A binder for this site on S-adenosylmethionine decarboxylase proenzyme from Weeksellaceae faces a mixed chemical problem. An exposed helix offers methionine, phenylalanine and leucine, with glutamates and lysines close around them and the edge of a strand alongside. The binder has to cover the greasy atoms while leaving each charge either water or a partner.

Target sequence: MNPLSSKGLHILLTLETESEDLLLDSKGFLMFTEEILKTREVEIVGVTNHIFENNSFTSAVILKESHLCIHTWPEFKQLTFDVFLCNYTQDNTEKVEQIADEVVQYFKANTIQKHKIYR

Starting nanobody: QLQLVESGGGLVQAGGSLRLSCTASGFTVYMGWFRQGPGKEREFVASIFRIPGITNYADSVKGRFTISRDNAKNTLYLQMNSLKSEDTAVYYCAARDPDVDPDTGKLIISYYWGKGTRVTVSS

A model of the two together, with the target as the first chain:
Amino acid sequence: MNPLSSKGLHILLTLETESEDLLLDSKGFLMFTEEILKTREVEIVGVTNHIFENNSFTSAVILKESHLCIHTWPEFKQLTFDVFLCNYTQDNTEKVEQIADEVVQYFKANTIQKHKIYR
Amino acid sequence: QLQLVESGGGLVQAGGSLRLSCTASGFTVYMGWFRQGPGKEREFVASIFRIPGITNYADSVKGRFTISRDNAKNTLYLQMNSLKSEDTAVYYCAARDPDVDPDTGKLIISYYWGKGTRVTVSS
């Protein structure tokens, strides 16, 4: 295996949604995330999930090639999300963009902030 | 343990329609239909997330089959129109449920299957 780069694309989102039930459904998000990652051959190696008293949740999903994280804020009808895949074994830039787009679509969200950082 | 019970299978002439139902014993975040034709491997037909409007279809059934669910009844439906002889199969209701093992942090996907309902499309 020949390393390609020590850098990768990191996309950070602040999203707003009227679909409040999705902000309370950690299992739904985990199932969705597993599906969109599996389709793109991105392996999940671990998950830490925490559900608060109001059923909002935060999850850190550890990937073979980095991570993604989410935190939902039902009181503001918002969530923050980020996804980072390194380009060590292959160019994962398109995958990062596709995953971020799928999450926006899943939440039926309007994007309040979006940052693309190559790191 | 999640239980899935299918109904609505039967004999229908080509070009006809059938509606399959599947009642789940509990909440599921992801449900779908698979089918297994004579001498064939089980294949994906359609899936739906709990939230309406997020559906997926196999190319072979797009435009002819419609998946839907009634969350109040924990019931999944497959409306099958313009049936063809190649749609002859045992149709299985399926569900997947994610969980995180608190000791290891591993994501565990549990898979549940119904017993199936037979659909025969005659020429």

Structures and outcomes here are all computed rather than measured, with the effect of each swap inferred from a prediction of the interface. Numbering is sequential along each chain and follows no antibody scheme.

In the starting model, binder Tyr30, Phe49, Arg96, Pro98 and Ile109 surround target Met31. Binder Arg50, Arg96 and Asp97 form salt bridges to target Asp25, Glu35 and Lys27, respectively. This design is the first current lead.

## Trial 1: I54L/D97N/P98L

I54L/D97N/P98L yields a binder predicted to grip the target less firmly than the current lead. Binder Leu54 keeps the contact with target Tyr106, but neutral Asn97 gives up the salt bridge to target Lys27, and Leu98 loses proline's contact with that lysine. Although binder Asp99 takes over the bridge, binder Tyr30 loses its hydrogen bond to target Glu35. The losses may outweigh the gains, and the swaps are dropped.

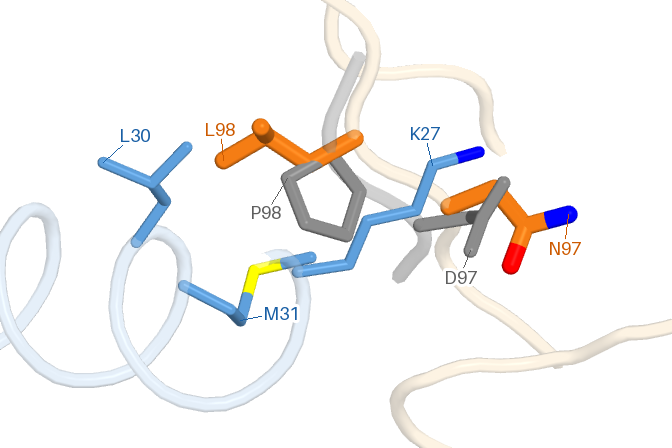
P98L and D97N beside target Lys27, Leu30 and Met31, with old side chains gray, new ones orange and target residues blue. These views use one predicted model apiece and draw its polar contacts as dashes; the text follows the consensus of the predictions, so the two can differ.

## Trial 2: R96K/S110D

With R96K/S110D, the modelled binder grips the target about the same. Binder Lys96, like arginine, lies against target Met31 and pairs with Glu35, so either long cation seems to serve. Binder position 110 makes no lasting contact as serine or aspartate. The current lead stays.

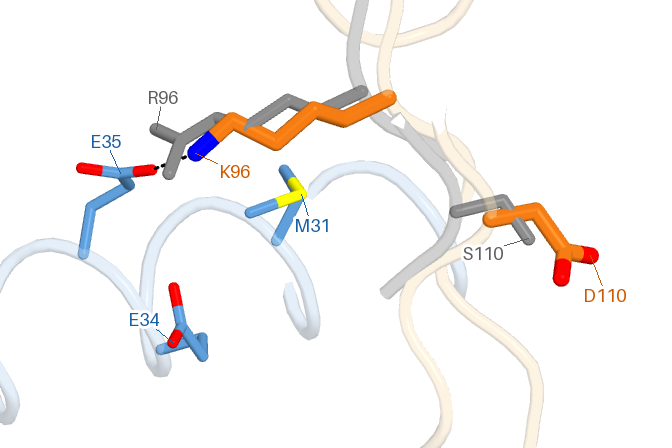
R96K and S110D, shown with target Met31, Glu34 and Glu35.

## Trial 3: G105Y

For the G105Y variant, predicted binding improves. Binder residue 105 makes the same backbone-to-backbone hydrogen bond with target Val47 before and after, so the contacts do not explain the gain. Replacing flexible glycine may steady the loop against the target strand. Tyr105 joins the current lead.

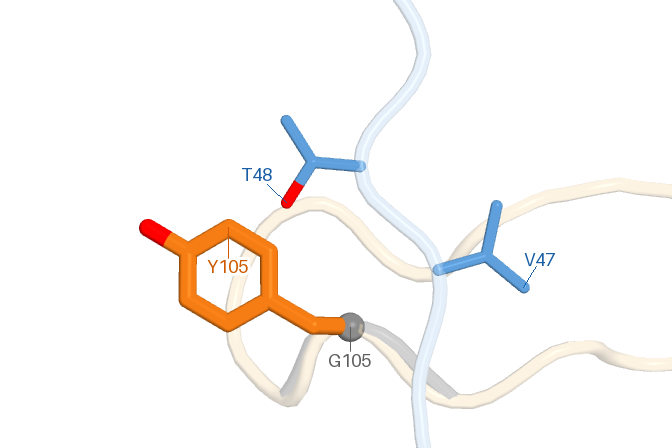
G105Y next to target Val47 and Thr48.

## Trial 4: F49Y/I54Y/I109F

The computed effect of F49Y/I54Y/I109F on binding is unfavorable. Binder Tyr49 still covers target Met31 and Phe32, Tyr54 adds a hydrogen bond to the backbone of target Gln105, and Phe109 reaches target Glu34 as well as Met31. These contacts do not explain the decline, though crowding or a partly buried hydroxyl might. None of the swaps is kept.

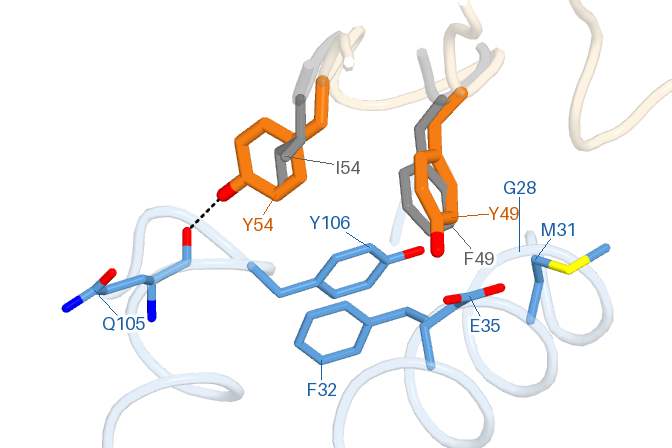
F49Y and I54Y among target Met31, Phe32, Gln105 and Tyr106.

## Trial 5: F49K/P52Q/R96G

F49K/P52Q/R96G yields a binder expected to grip far less firmly than the current lead. It cannot be placed reliably on the target, so its contacts are unknown. Previously, binder Phe49 covered target Met31 and Phe32, Pro52 touched target Leu22 and Tyr106, and Arg96 paired with target Glu35. Bringing polar groups onto greasy surface while deleting a salt bridge is a plausible cause. The current lead stands.

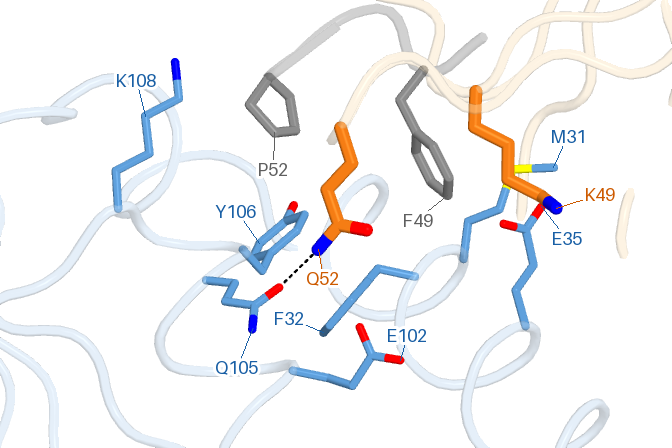
F49K and P52Q, shown with target Met31, Phe32, Glu35 and Tyr106.

## Trial 6: R50K/I51L/L107N

With R50K/I51L/L107N, the predicted grip is far worse, and again no dependable bound arrangement emerges. In the current lead, binder Arg50 pairs with target Asp25, Ile51 rests on target Asp21 and Leu22, and Leu107 lies against target Glu34. L107N is the sharpest chemical change, but its effect cannot be separated from the two conservative swaps. All are discarded.

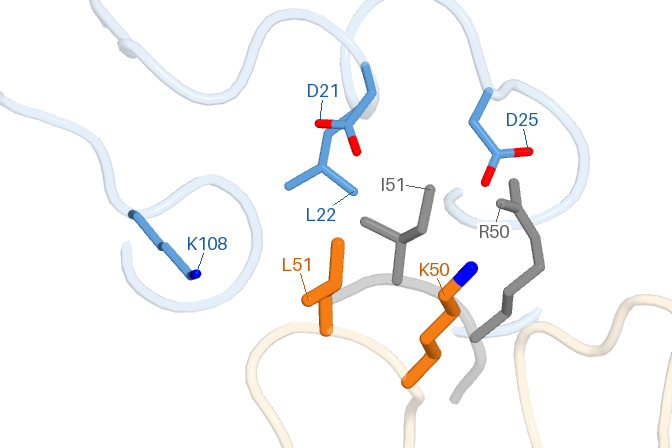
I51L and R50K near target Asp21, Leu22 and Asp25.

## Trial 7: V29A/P98T

For the V29A/P98T variant, modelled binding deteriorates sharply. Binder Val29 touched target Lys27, Gly28 and Met31, while Pro98 touched target Lys27, Leu30 and Met31. Each replacement reaches only Met31. Small alanine and polar threonine probably leave this end of the helix poorly covered, and neither is carried forward.

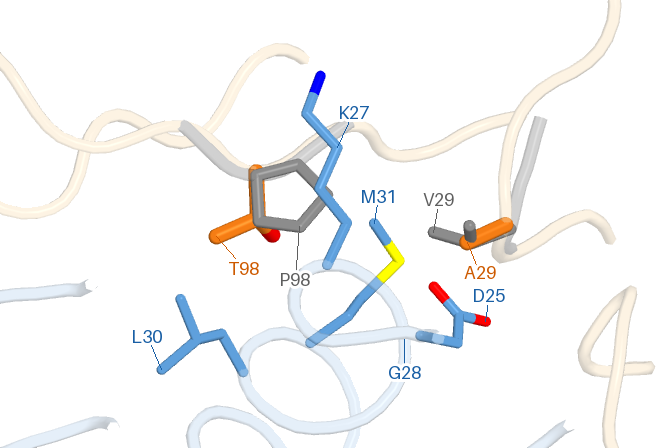
P98T and V29A beside target Lys27, Gly28, Leu30 and Met31.

## Trial 8: Y30L/I51N

The predicted effect of Y30L/I51N on binding is favorable. Binder Leu30 touches target Glu35 in addition to Met31. Binder Asn51 stays against target Leu22 and hydrogen-bonds to Asp21, a carboxylate that isoleucine could only lean on. Either swap may account for the gain, which comes even though binder Asp97 loses its salt bridge to target Lys27. Both enter the current lead.

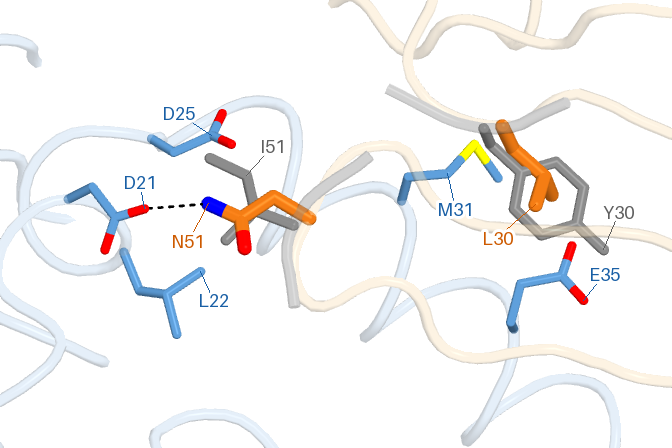
I51N and Y30L with target Asp21, Leu22, Met31 and Glu35.

## Trial 9: L30H/F49M/I109F

L30H/F49M/I109F yields a binder computed to grip less firmly than the current lead. Binder His30 and Met49 stay on target Met31, but both lose touch with Glu35. Binder Phe109 adds contact with target Glu34. Thinner packing around Glu35 may be the cost, and the swaps are set aside.

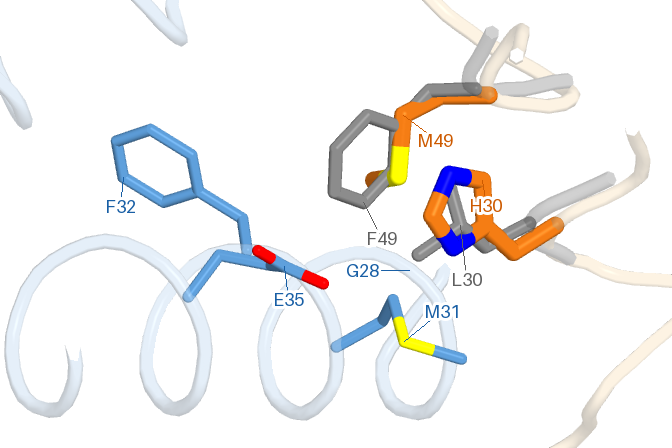
F49M and L30H facing target Met31, Phe32 and Glu35.

## Trial 10: V29Y/F49M/Y105F

With V29Y/F49M/Y105F, the expected grip is about the same. Binder Tyr29 adds target Gly28 to its contacts, while binder Met49 leaves target Met31 and Glu35, keeps Phe32 and gains Tyr106. Binder Phe105 preserves the backbone bond to target Val47. Gains and losses may cancel, and the current lead is unchanged.

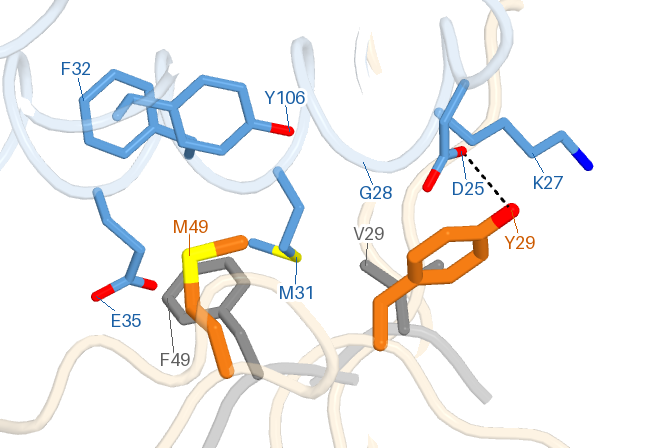
F49M and V29Y among target Lys27, Gly28, Met31, Phe32 and Tyr106.

## Trial 11: Y105N/S110T

For the Y105N/S110T variant, predicted binding persists essentially unchanged. Binder Asn105 holds the backbone bond to target Val47, and Thr110, like serine, finds no steady partner. The ring at 105 therefore looks dispensable, as suits a main-chain interaction. The current lead keeps Tyr105 and Ser110.

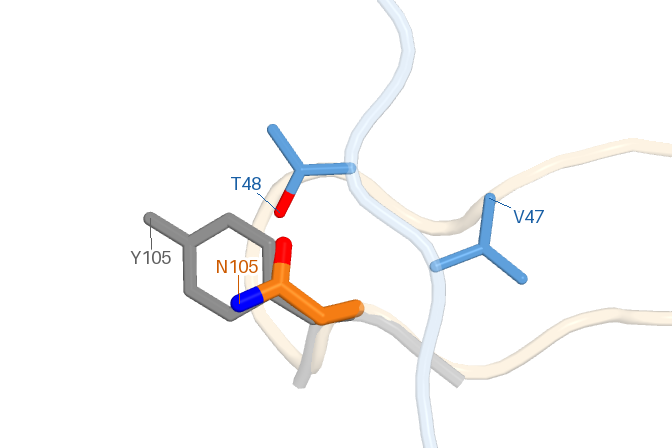
Y105N beside target Val47 and Thr48.

## Trial 12: Y105N/Y111E

The modelled effect of Y105N/Y111E on binding is favorable. Binder Asn105 again keeps the bond to target Val47, and binder position 111 has no stable target contact before or after, so the contacts leave the gain unexplained. Trial 11 hints at an indirect role for Glu111, though that swap is not tested alone. Both are carried forward.

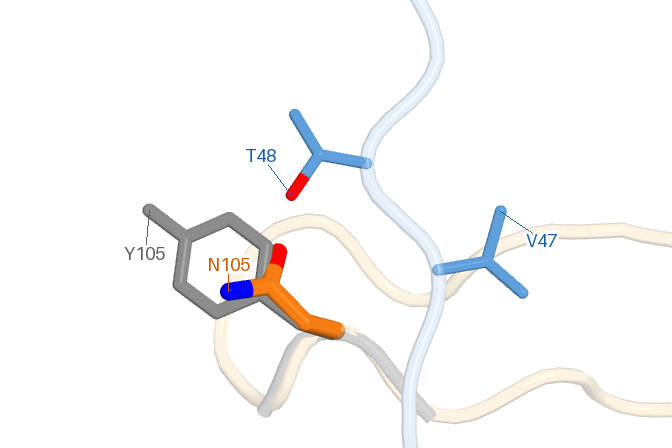
Y105N, shown with target Val47 and Thr48.

## Trial 13: L30N/F49S/R50N

L30N/F49S/R50N yields a binder predicted to grip far less firmly than the current lead. Binder Ser49 loses all of phenylalanine's contact with target Met31, Phe32 and Glu35. Binder Asn30 gains a hydrogen bond to target Glu35, and Asn50 reduces the salt bridge with target Asp25 to a hydrogen bond. Polar contacts, including new bridges to target Lys27, apparently cannot replace the hydrophobic cover. The swaps are dropped.

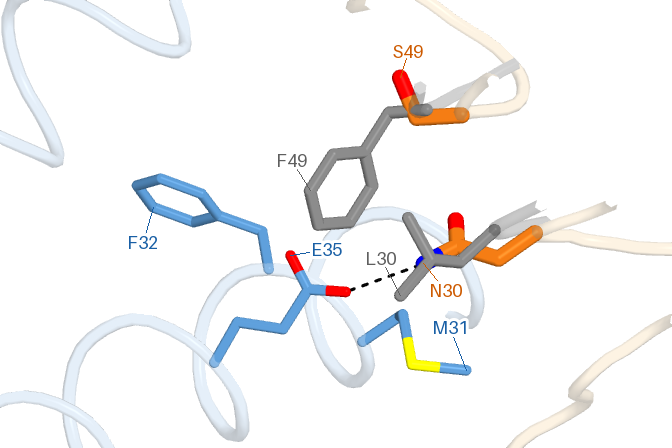
L30N and F49S opposite target Met31, Phe32 and Glu35.

## Trial 14: V29I/D97N/P98V

With V29I/D97N/P98V, the computed grip is better. Binder Ile29 reaches target Lys27, where valine in the current lead touched only Met31. Binder Val98 keeps those two target residues but leaves target Leu30, which binder Leu107 picks up. Binder Asp97 had no steady partner, and Asn97 merely grazes target Met31. Binder Asp99 now pairs with target Lys27, while binder Arg50 loses its bridge.

Unlike in trial 1, D97N has no salt bridge to forfeit, which may let aliphatic packing along the lysine pay off. All three swaps join the current lead.

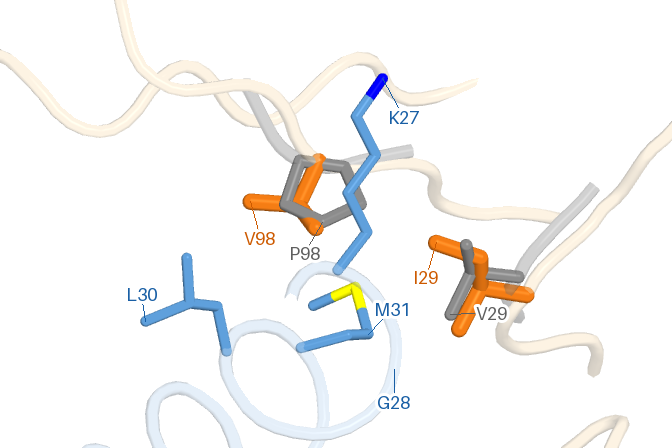
P98V and V29I around target Lys27, Leu30 and Met31.

## Trial 15: F49W/I54M/V100F

For the F49W/I54M/V100F variant, binding is expected to deteriorate greatly. Binder Trp49 and Met54 keep their predecessors' partners, and Phe100 touches target Asn49 as well as Val47. Only binder Ile29's contact with target Lys27 disappears, which hardly explains so large a drop. The bigger rings may fit poorly. The current lead stays.

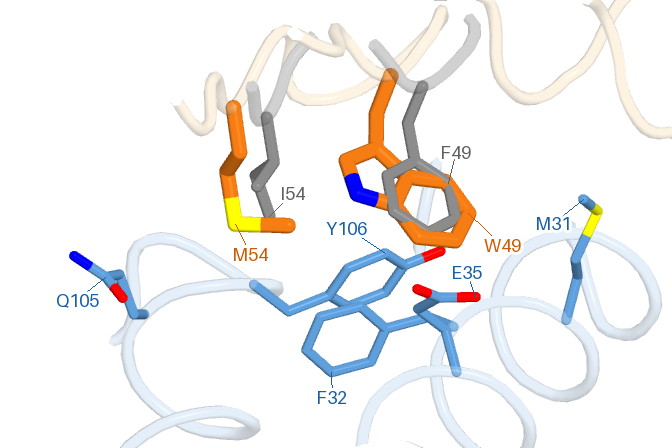
F49W and I54M with target Met31, Phe32, Glu35 and Tyr106.

## Trial 16: I29N/I109D

I29N/I109D has an unfavorable predicted effect on binding. Binder Asn29 keeps target Met31 but loses Lys27, and binder Asp109 puts a carboxylate beside that of target Glu34, where isoleucine was neutral. Lost packing and charge repulsion probably both contribute. Neither swap is kept.

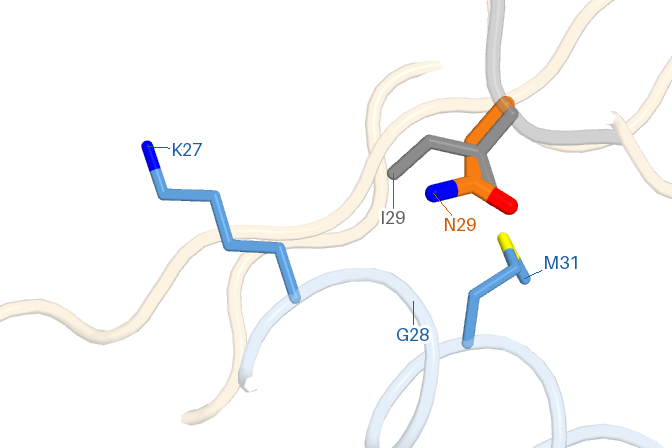
I29N near target Lys27, Gly28 and Met31.

## Trial 17: R96H

R96H yields a binder modelled to grip about as firmly as the current lead. Binder His96 still rests on target Met31. It loses arginine's salt bridges to target Glu34 and Glu35, but also escapes the like charge of target Lys38. These effects may offset each other, or the bridges may be worth little. Arg96 remains.

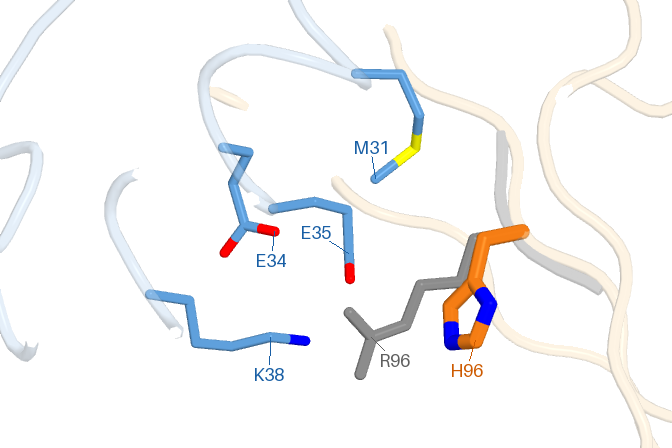
R96H among target Met31, Glu34, Glu35 and Lys38.

## Trial 18: N97M/I109Y

With N97M/I109Y, the predicted grip is far worse. Binder Met97 only brushes target Met31, as asparagine did, and Tyr109 adds a hydrogen bond to target Glu34. However, binder Leu107 trades target Glu34 for Ile44, and binder Val98 trades target Lys27 for Leu30. The added bulk may displace the loop, and both swaps are discarded.

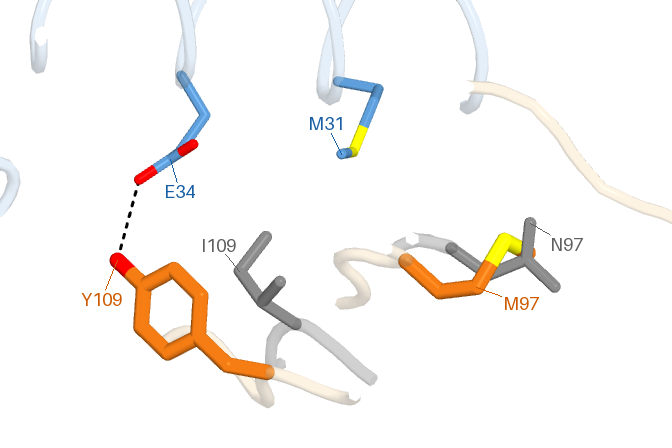
I109Y and N97M beside target Met31 and Glu34.

## What the target wants

The best design overall comes from trial 14 and is predicted to bind far better than the start. It carries V29I/Y30L/I51N/D97N/P98V/G105N/Y111E.

Final sequence: QLQLVESGGGLVQAGGSLRLSCTASGFTILMGWFRQGPGKEREFVASIFRNPGITNYADSVKGRFTISRDNAKNTLYLQMNSLKSEDTAVYYCAARNVDVDPDTNKLIISEYWGKGTRVTVSS

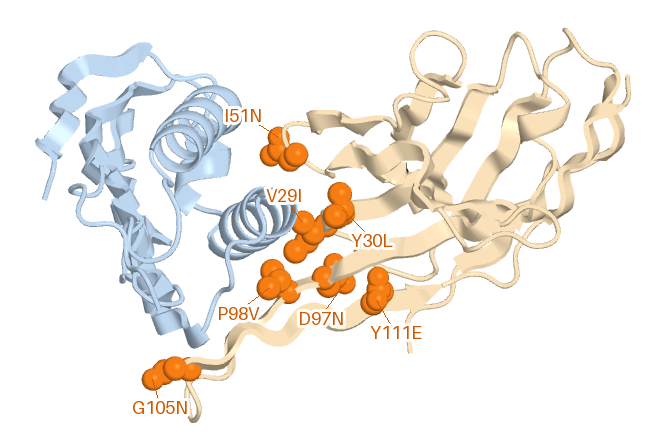
The whole final complex, with the target pale blue, the binder pale orange and side chains that differ from the start as orange spheres.

The predictions favor close hydrophobic cover of the target helix. Binder Phe49 spans target Met31 and Phe32, supported by binder Leu30 and Ile54, while binder Ile29 and Val98 flank target Lys27 and Met31. Medium aliphatic side chains at binder positions 107 and 109 suit the surface at target Glu34.

At the rim, they favor a hydrogen-bond donor at binder 51 for target Asp21, and a residue other than glycine at binder 105, whose backbone pairs with target Val47. Binder Asp99 supplies the partner for target Lys27. Binder position 96 accepts arginine, lysine or histidine, all of which touch target Met31.

They disfavor variants with serine or lysine at binder 49, alanine or asparagine at 29, an acid at 109, or larger rings at 49, 54, 100 and 109, even when new hydrogen bonds appear. Most of these swaps come in groups, so the preferences at single positions remain inferences.